Mutants of a minibinder against a Streptomyces plasmid stabilization protein

The surface covered by the binder was formed by a strand and neighboring helices of a Streptomyces plasmid stabilization protein, where a tryptophan, a proline and several aliphatic side chains lay among polar and charged residues. The binder was a helical miniprotein of 72 residues that faced this surface with its second and third helices. All structures and binding outcomes described here were computational predictions, not measured results.

Target sequence, possibly one domain of the protein: MTWQVVWEPAALNAAVGHLKGDPHSVDALLRAADQLAENERPEGSRAWGAEHRRLHHGPWRILYRVDPDTRTVHIEHVGRTGA

Starting binder sequence: MNLSKKQEKELRKLAKKVIKELGLSPILAELLKLSVEAIINFGEGIGYIKRVLKDYPNYEKILEEFKKIINQ

Each mutant was made from the incumbent, the best design up to that point, and compared with it. Mutations always refer to the binder.

Ala38 to Phe, in the second helix, was disfavored by the calculation. The alanine had only grazed target Leu12, and the mutant could not be placed on the target with confidence. A phenyl ring may have needed more room than this position offered.

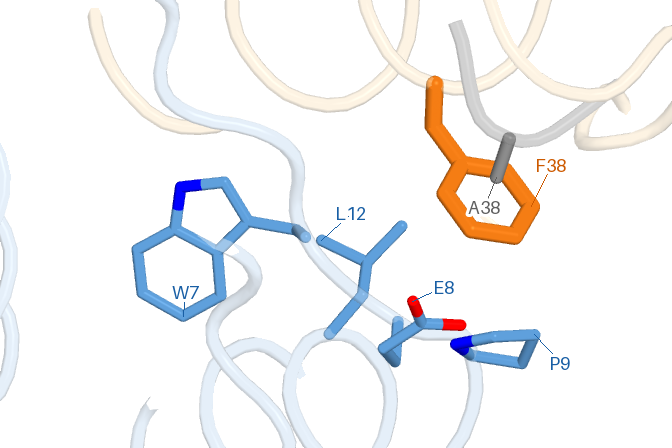
Ala38 to Phe near target Trp7, Glu8, Pro9 and Leu12, with the old side chain in gray, the new one in orange and target residues in blue. Only one of the repeated predictions is pictured each time, with dashes for its possible hydrogen bonds; only those that persist from model to model count as bonds in the text.

Arg51 to Ile, in the third helix, was predicted to be neutral and was not kept. Arginine had hydrogen-bonded to target Asn13 and rested against target Val16. Isoleucine retained only the Val16 contact, which suggested that the hydrogen bond contributed little.

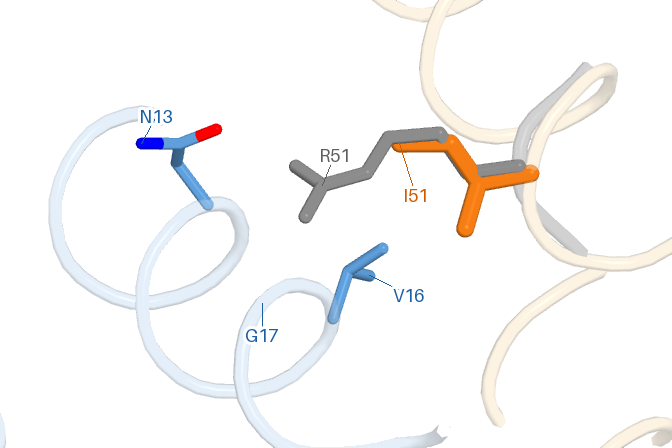
Arg51 to Ile, with target Asn13, Val16 and Gly17.

The Phe42 to Asn mutant scored below the incumbent. At the end of the second helix, the phenyl ring had covered target Val6, Glu8 and Pro9. No reliable binding mode emerged with asparagine, probably because a small polar amide could not replace that broad nonpolar surface.

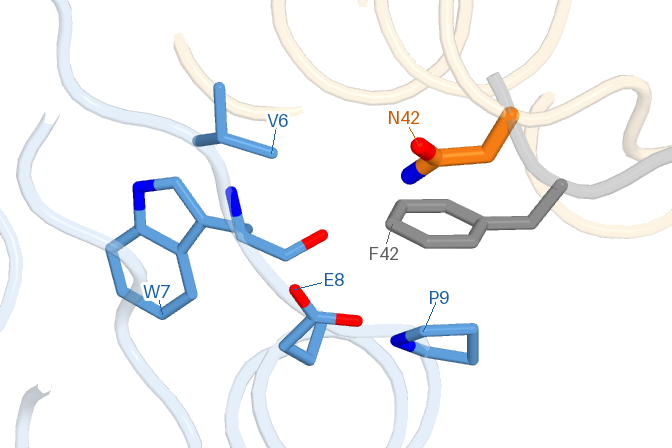
Phe42 to Asn beside target Val6, Trp7, Glu8 and Pro9.

Leu31 to Ala was predicted to be deleterious. This leucine of the second helix had lain against target Leu19 and Leu30, and the mutant's position on the target was uncertain. A methyl group was presumably too short to reach those hydrophobic partners.

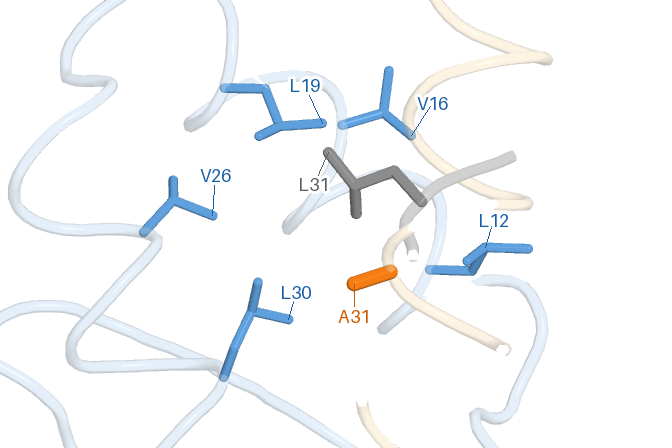
Leu31 to Ala among target Leu12, Val16, Leu19, Val26 and Leu30.

Glu44 to Gln scored about level with the incumbent, which stayed in place. From the loop between the second and third helices, both side chains leaned on target Pro9. The negative charge appeared dispensable when size and polarity were preserved.

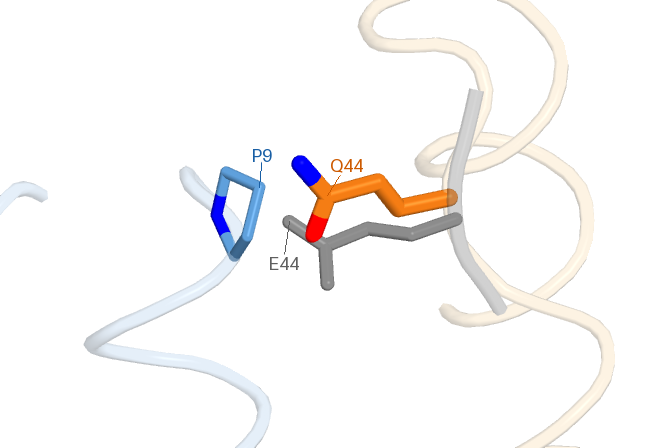
Glu44 to Gln next to target Pro9.

The calculation disfavored Leu34 to Pro. Leucine had made nonpolar contact with target Trp7 and Leu12, whereas the mutant gave no dependable complex. Proline lacks the backbone amide hydrogen that helices use for hydrogen bonding, so it may have disturbed the second helix as well as removing that contact.

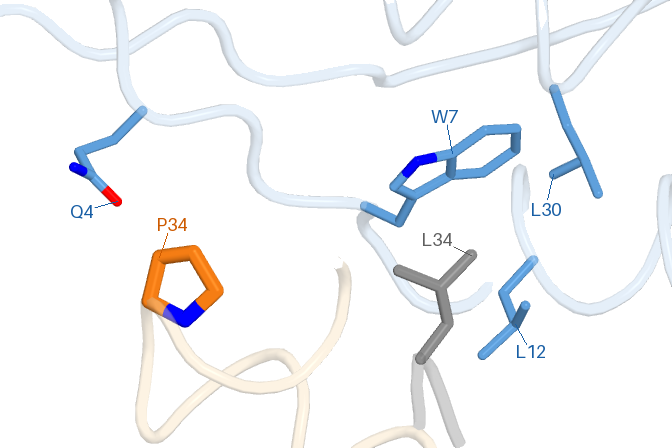
Leu34 to Pro, with the mutant superimposed on the earlier design's pose, near target Gln4, Trp7, Leu12 and Leu30.

Glu30 to Lys scored far above the starting design, and this mutant became the incumbent. The glutamate, in the second helix, had formed a salt bridge with target Arg31 but also sat near the like charge of target Asp34. Lysine gave up the Arg31 pairing, formed a salt bridge with Asp34 and preserved the contact with target Leu30. Turning repulsion into attraction at Asp34 apparently outweighed the lost bridge.

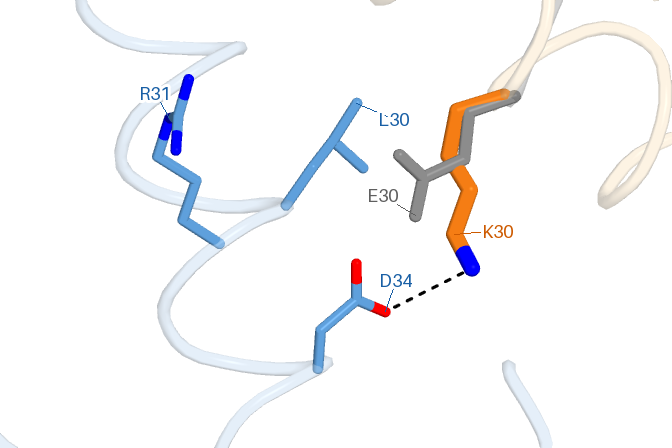
Glu30 to Lys, with target Leu30, Arg31 and Asp34.

With Lys30 carried forward, Leu34 to Lys was predicted to be strongly deleterious. The mutant had no well-defined placement on the target. The likely cost was putting a charged amine where leucine had met the hydrophobic side chains of target Trp7 and Leu12.

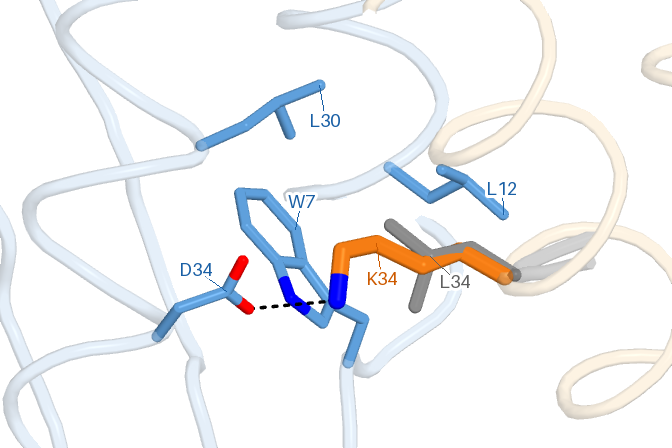
Leu34 to Lys among target Trp7, Leu12, Leu30 and Asp34.

Phe42 to Asp was heavily disfavored by the calculation. The ring that had spanned target Val6, Glu8 and Pro9 was gone, and the bound arrangement was left in doubt. Aspartate offered little nonpolar surface, and its charge may also have been repelled by Glu8.

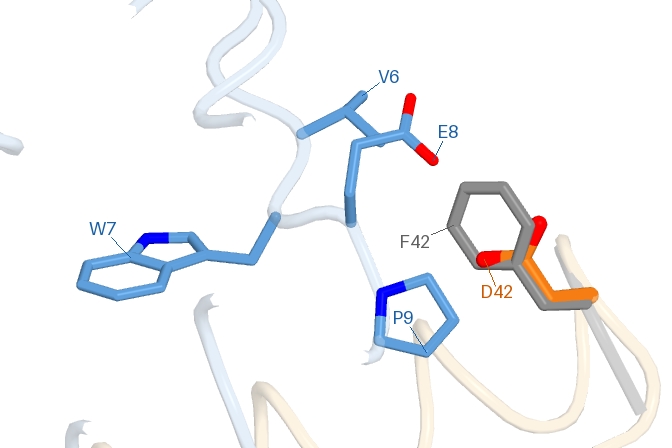
Phe42 to Asp, with target Val6, Trp7, Glu8 and Pro9.

The Glu44 to Met mutant scored far below the incumbent. Methionine touched target Pro9 just as glutamate had, so the contacts did not explain the loss. Given the earlier tolerance of glutamine, the loop may have preferred a polar side chain.

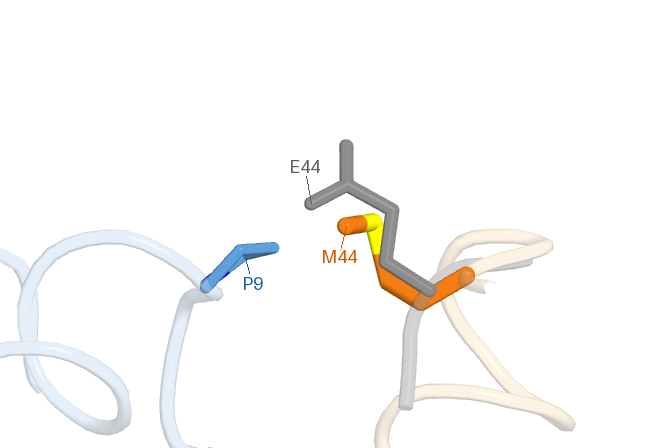
Glu44 to Met beside target Pro9.

Ile27 to Glu, early in the second helix, was predicted to be highly deleterious. Isoleucine had rested against target Asp27, and glutamate brought a negative charge close to that same carboxylate. Binder Leu31 gained a contact with target Val16, but this seemed insufficient to offset the repulsion and lost packing.

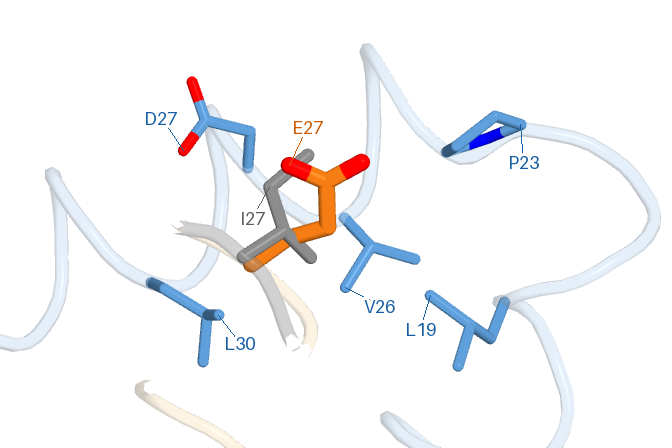
Ile27 to Glu near target Leu19, Pro23, Val26, Asp27 and Leu30.

The calculation strongly disfavored Phe42 to Val. Valine kept the position hydrophobic, yet no trustworthy complex was obtained. Together with the asparagine and aspartate mutants, this suggested that covering target Val6, Glu8 and Pro9 depended on the size or flat shape of the ring.

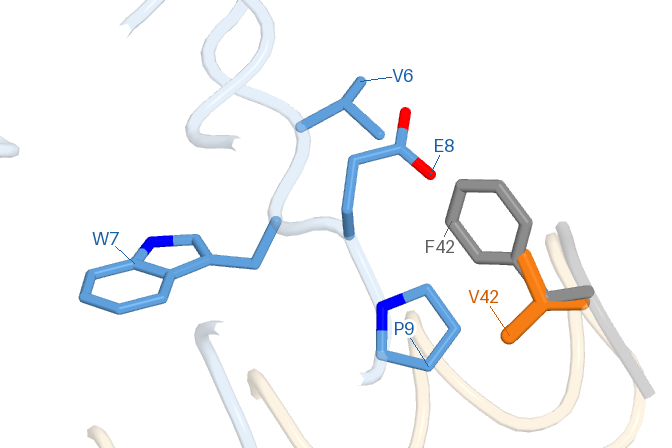
Phe42 to Val alongside target Val6, Trp7, Glu8 and Pro9.

Leu34 to Met scored far below the incumbent. Methionine retained the contacts with target Trp7 and Leu12 and also reached target Leu30, so the contacts alone gave no reason for the drop. Its flexible, unbranched chain may have fitted less snugly than leucine.

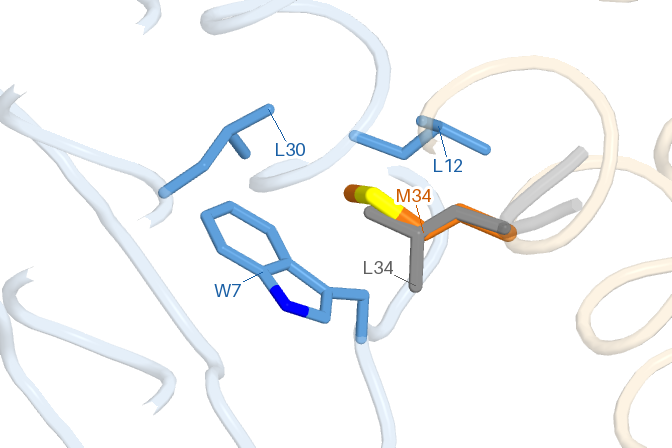
Leu34 to Met, with target Trp7, Leu12 and Leu30.

For Glu44 to Tyr, the predicted effect was severely deleterious. Glutamate had lain against target Pro9, whereas the tyrosine mutant could not be positioned reliably. Of the replacements tried here only glutamine was tolerated, consistent with a loop site ill suited to more hydrophobic side chains.

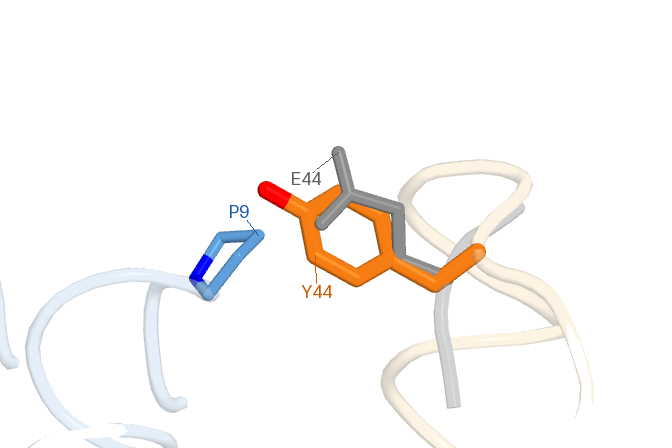
Glu44 to Tyr near target Pro9.

Ile27 to Phe was disfavored by a wide margin. Isoleucine had fitted against target Asp27, but with phenylalanine the binding mode was unresolved. The ring may have been too bulky, and with the glutamate result this pointed to a preference for a compact, uncharged side chain.

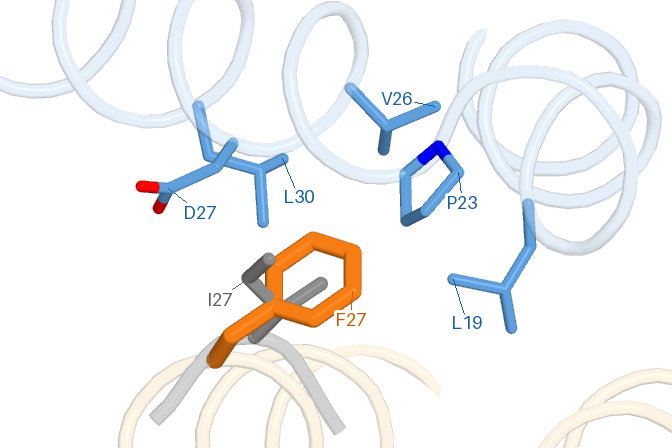
Ile27 to Phe among target Leu19, Pro23, Val26, Asp27 and Leu30.

The Ala38 to Met mutant scored far below the incumbent. As with phenylalanine, replacing the alanine that brushed target Leu12 left no convincing complex. The light contact therefore probably marked a tight space, with little room for a longer side chain.

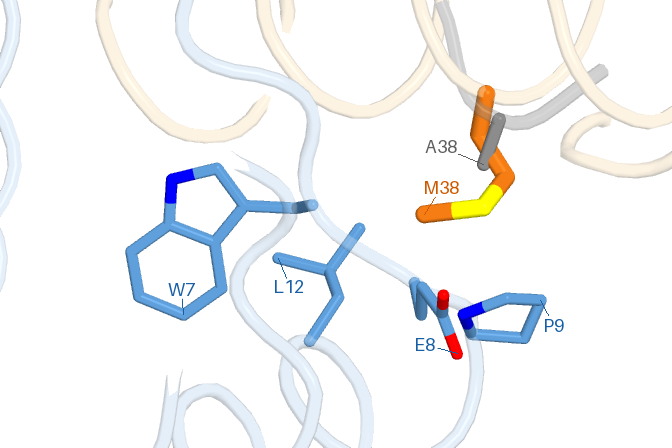
Ala38 to Met, with target Trp7, Glu8, Pro9 and Leu12.

Arg51 to Val left the prediction essentially unchanged and was not carried forward. Like isoleucine, valine stayed against target Val16 and lost the hydrogen bond to target Asn13. Nonpolar contact seemed sufficient at this position.

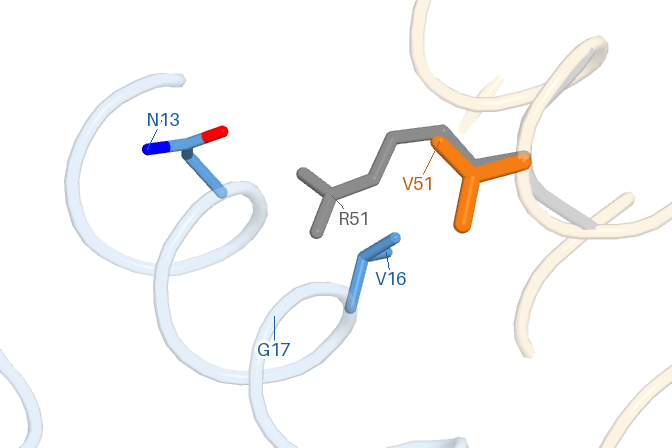
Arg51 to Val beside target Asn13, Val16 and Gly17.

Tyr48 to Ala, in the third helix, was favored by the calculation and joined Lys30 in the incumbent. Tyrosine had hydrogen-bonded to the backbone of target Pro9 and lain against target Leu12 and Asn13, of which alanine kept only the Leu12 contact. Elsewhere, binder Leu31 gained a contact with target Val16, while binder Leu34 lost its contact with target Leu12. The local losses did not explain the improvement, although removing the large ring may have let the helices settle differently on the target.

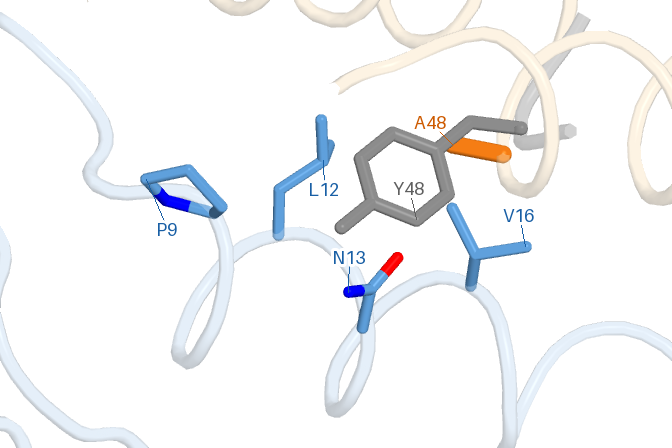
Tyr48 to Ala, with target Pro9, Leu12, Asn13 and Val16.

Lys54 to Glu, also in the third helix, was predicted to be beneficial and was retained. Lysine had made no persistent contact with the target, whereas glutamate lay against target Lys20 and formed a salt bridge with it. Binder Asp55 also gained a salt bridge to Lys20, and binder Ala48 now reached target Val16. The charge reversal plausibly allowed this end of the helix to approach a positive residue that had previously repelled it.

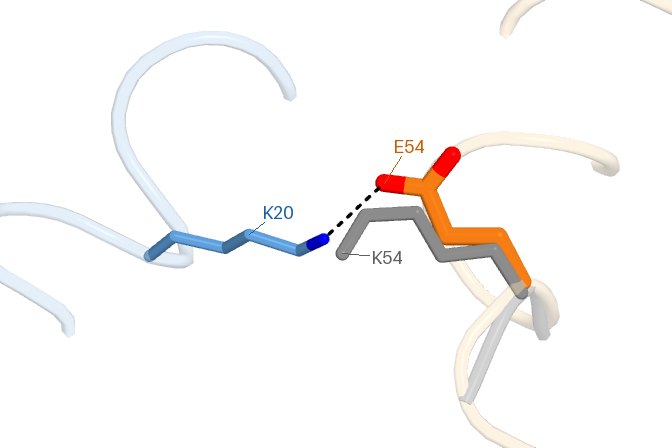
Lys54 to Glu next to target Lys20.

The best design overall combined Glu30 to Lys, Tyr48 to Ala and Lys54 to Glu. It scored far above the starting design, and its interface was predicted with confidence.

Final binder sequence: MNLSKKQEKELRKLAKKVIKELGLSPILAKLLKLSVEAIINFGEGIGAIKRVLEDYPNYEKILEEFKKIINQ

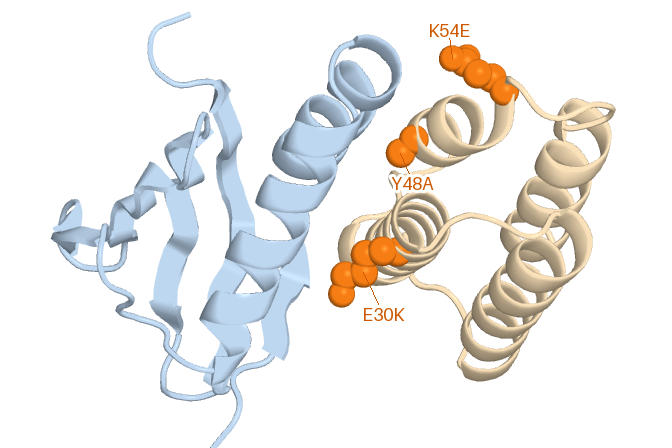
The whole final complex, with the target in pale blue, the binder in pale orange and the side chains that differ from the start as orange spheres.

Taken together, the predictions favored a hydrophobic center flanked by complementary charges. The binder's second helix carried the center, with Leu31 against target Val16, Leu19 and Leu30, Leu34 against target Trp7, and the ring of Phe42 over target Val6, Glu8 and Pro9. Binder Ile27 lay against target Asp27, and every replacement tried at these positions was disfavored. Binder Leu28 touched target Leu19 but was not varied. On the flanks, the calculation preferred a positive side chain at binder position 30, facing target Asp34, and a negative one at position 54, which joined binder Asp55 in pairing with target Lys20.

The predictions also favored a small residue at binder positions 38 and 48 and glutamate or glutamine at 44, while position 51 accepted arginine, isoleucine or valine against target Val16. They argued against placing like charges near target Asp27, Asp34 or Lys20, shrinking binder Leu31 or Phe42, and adding bulk at binder positions 27 or 38. They likewise disfavored methionine or tyrosine at position 44, and proline, lysine or even the similarly hydrophobic methionine in place of binder Leu34.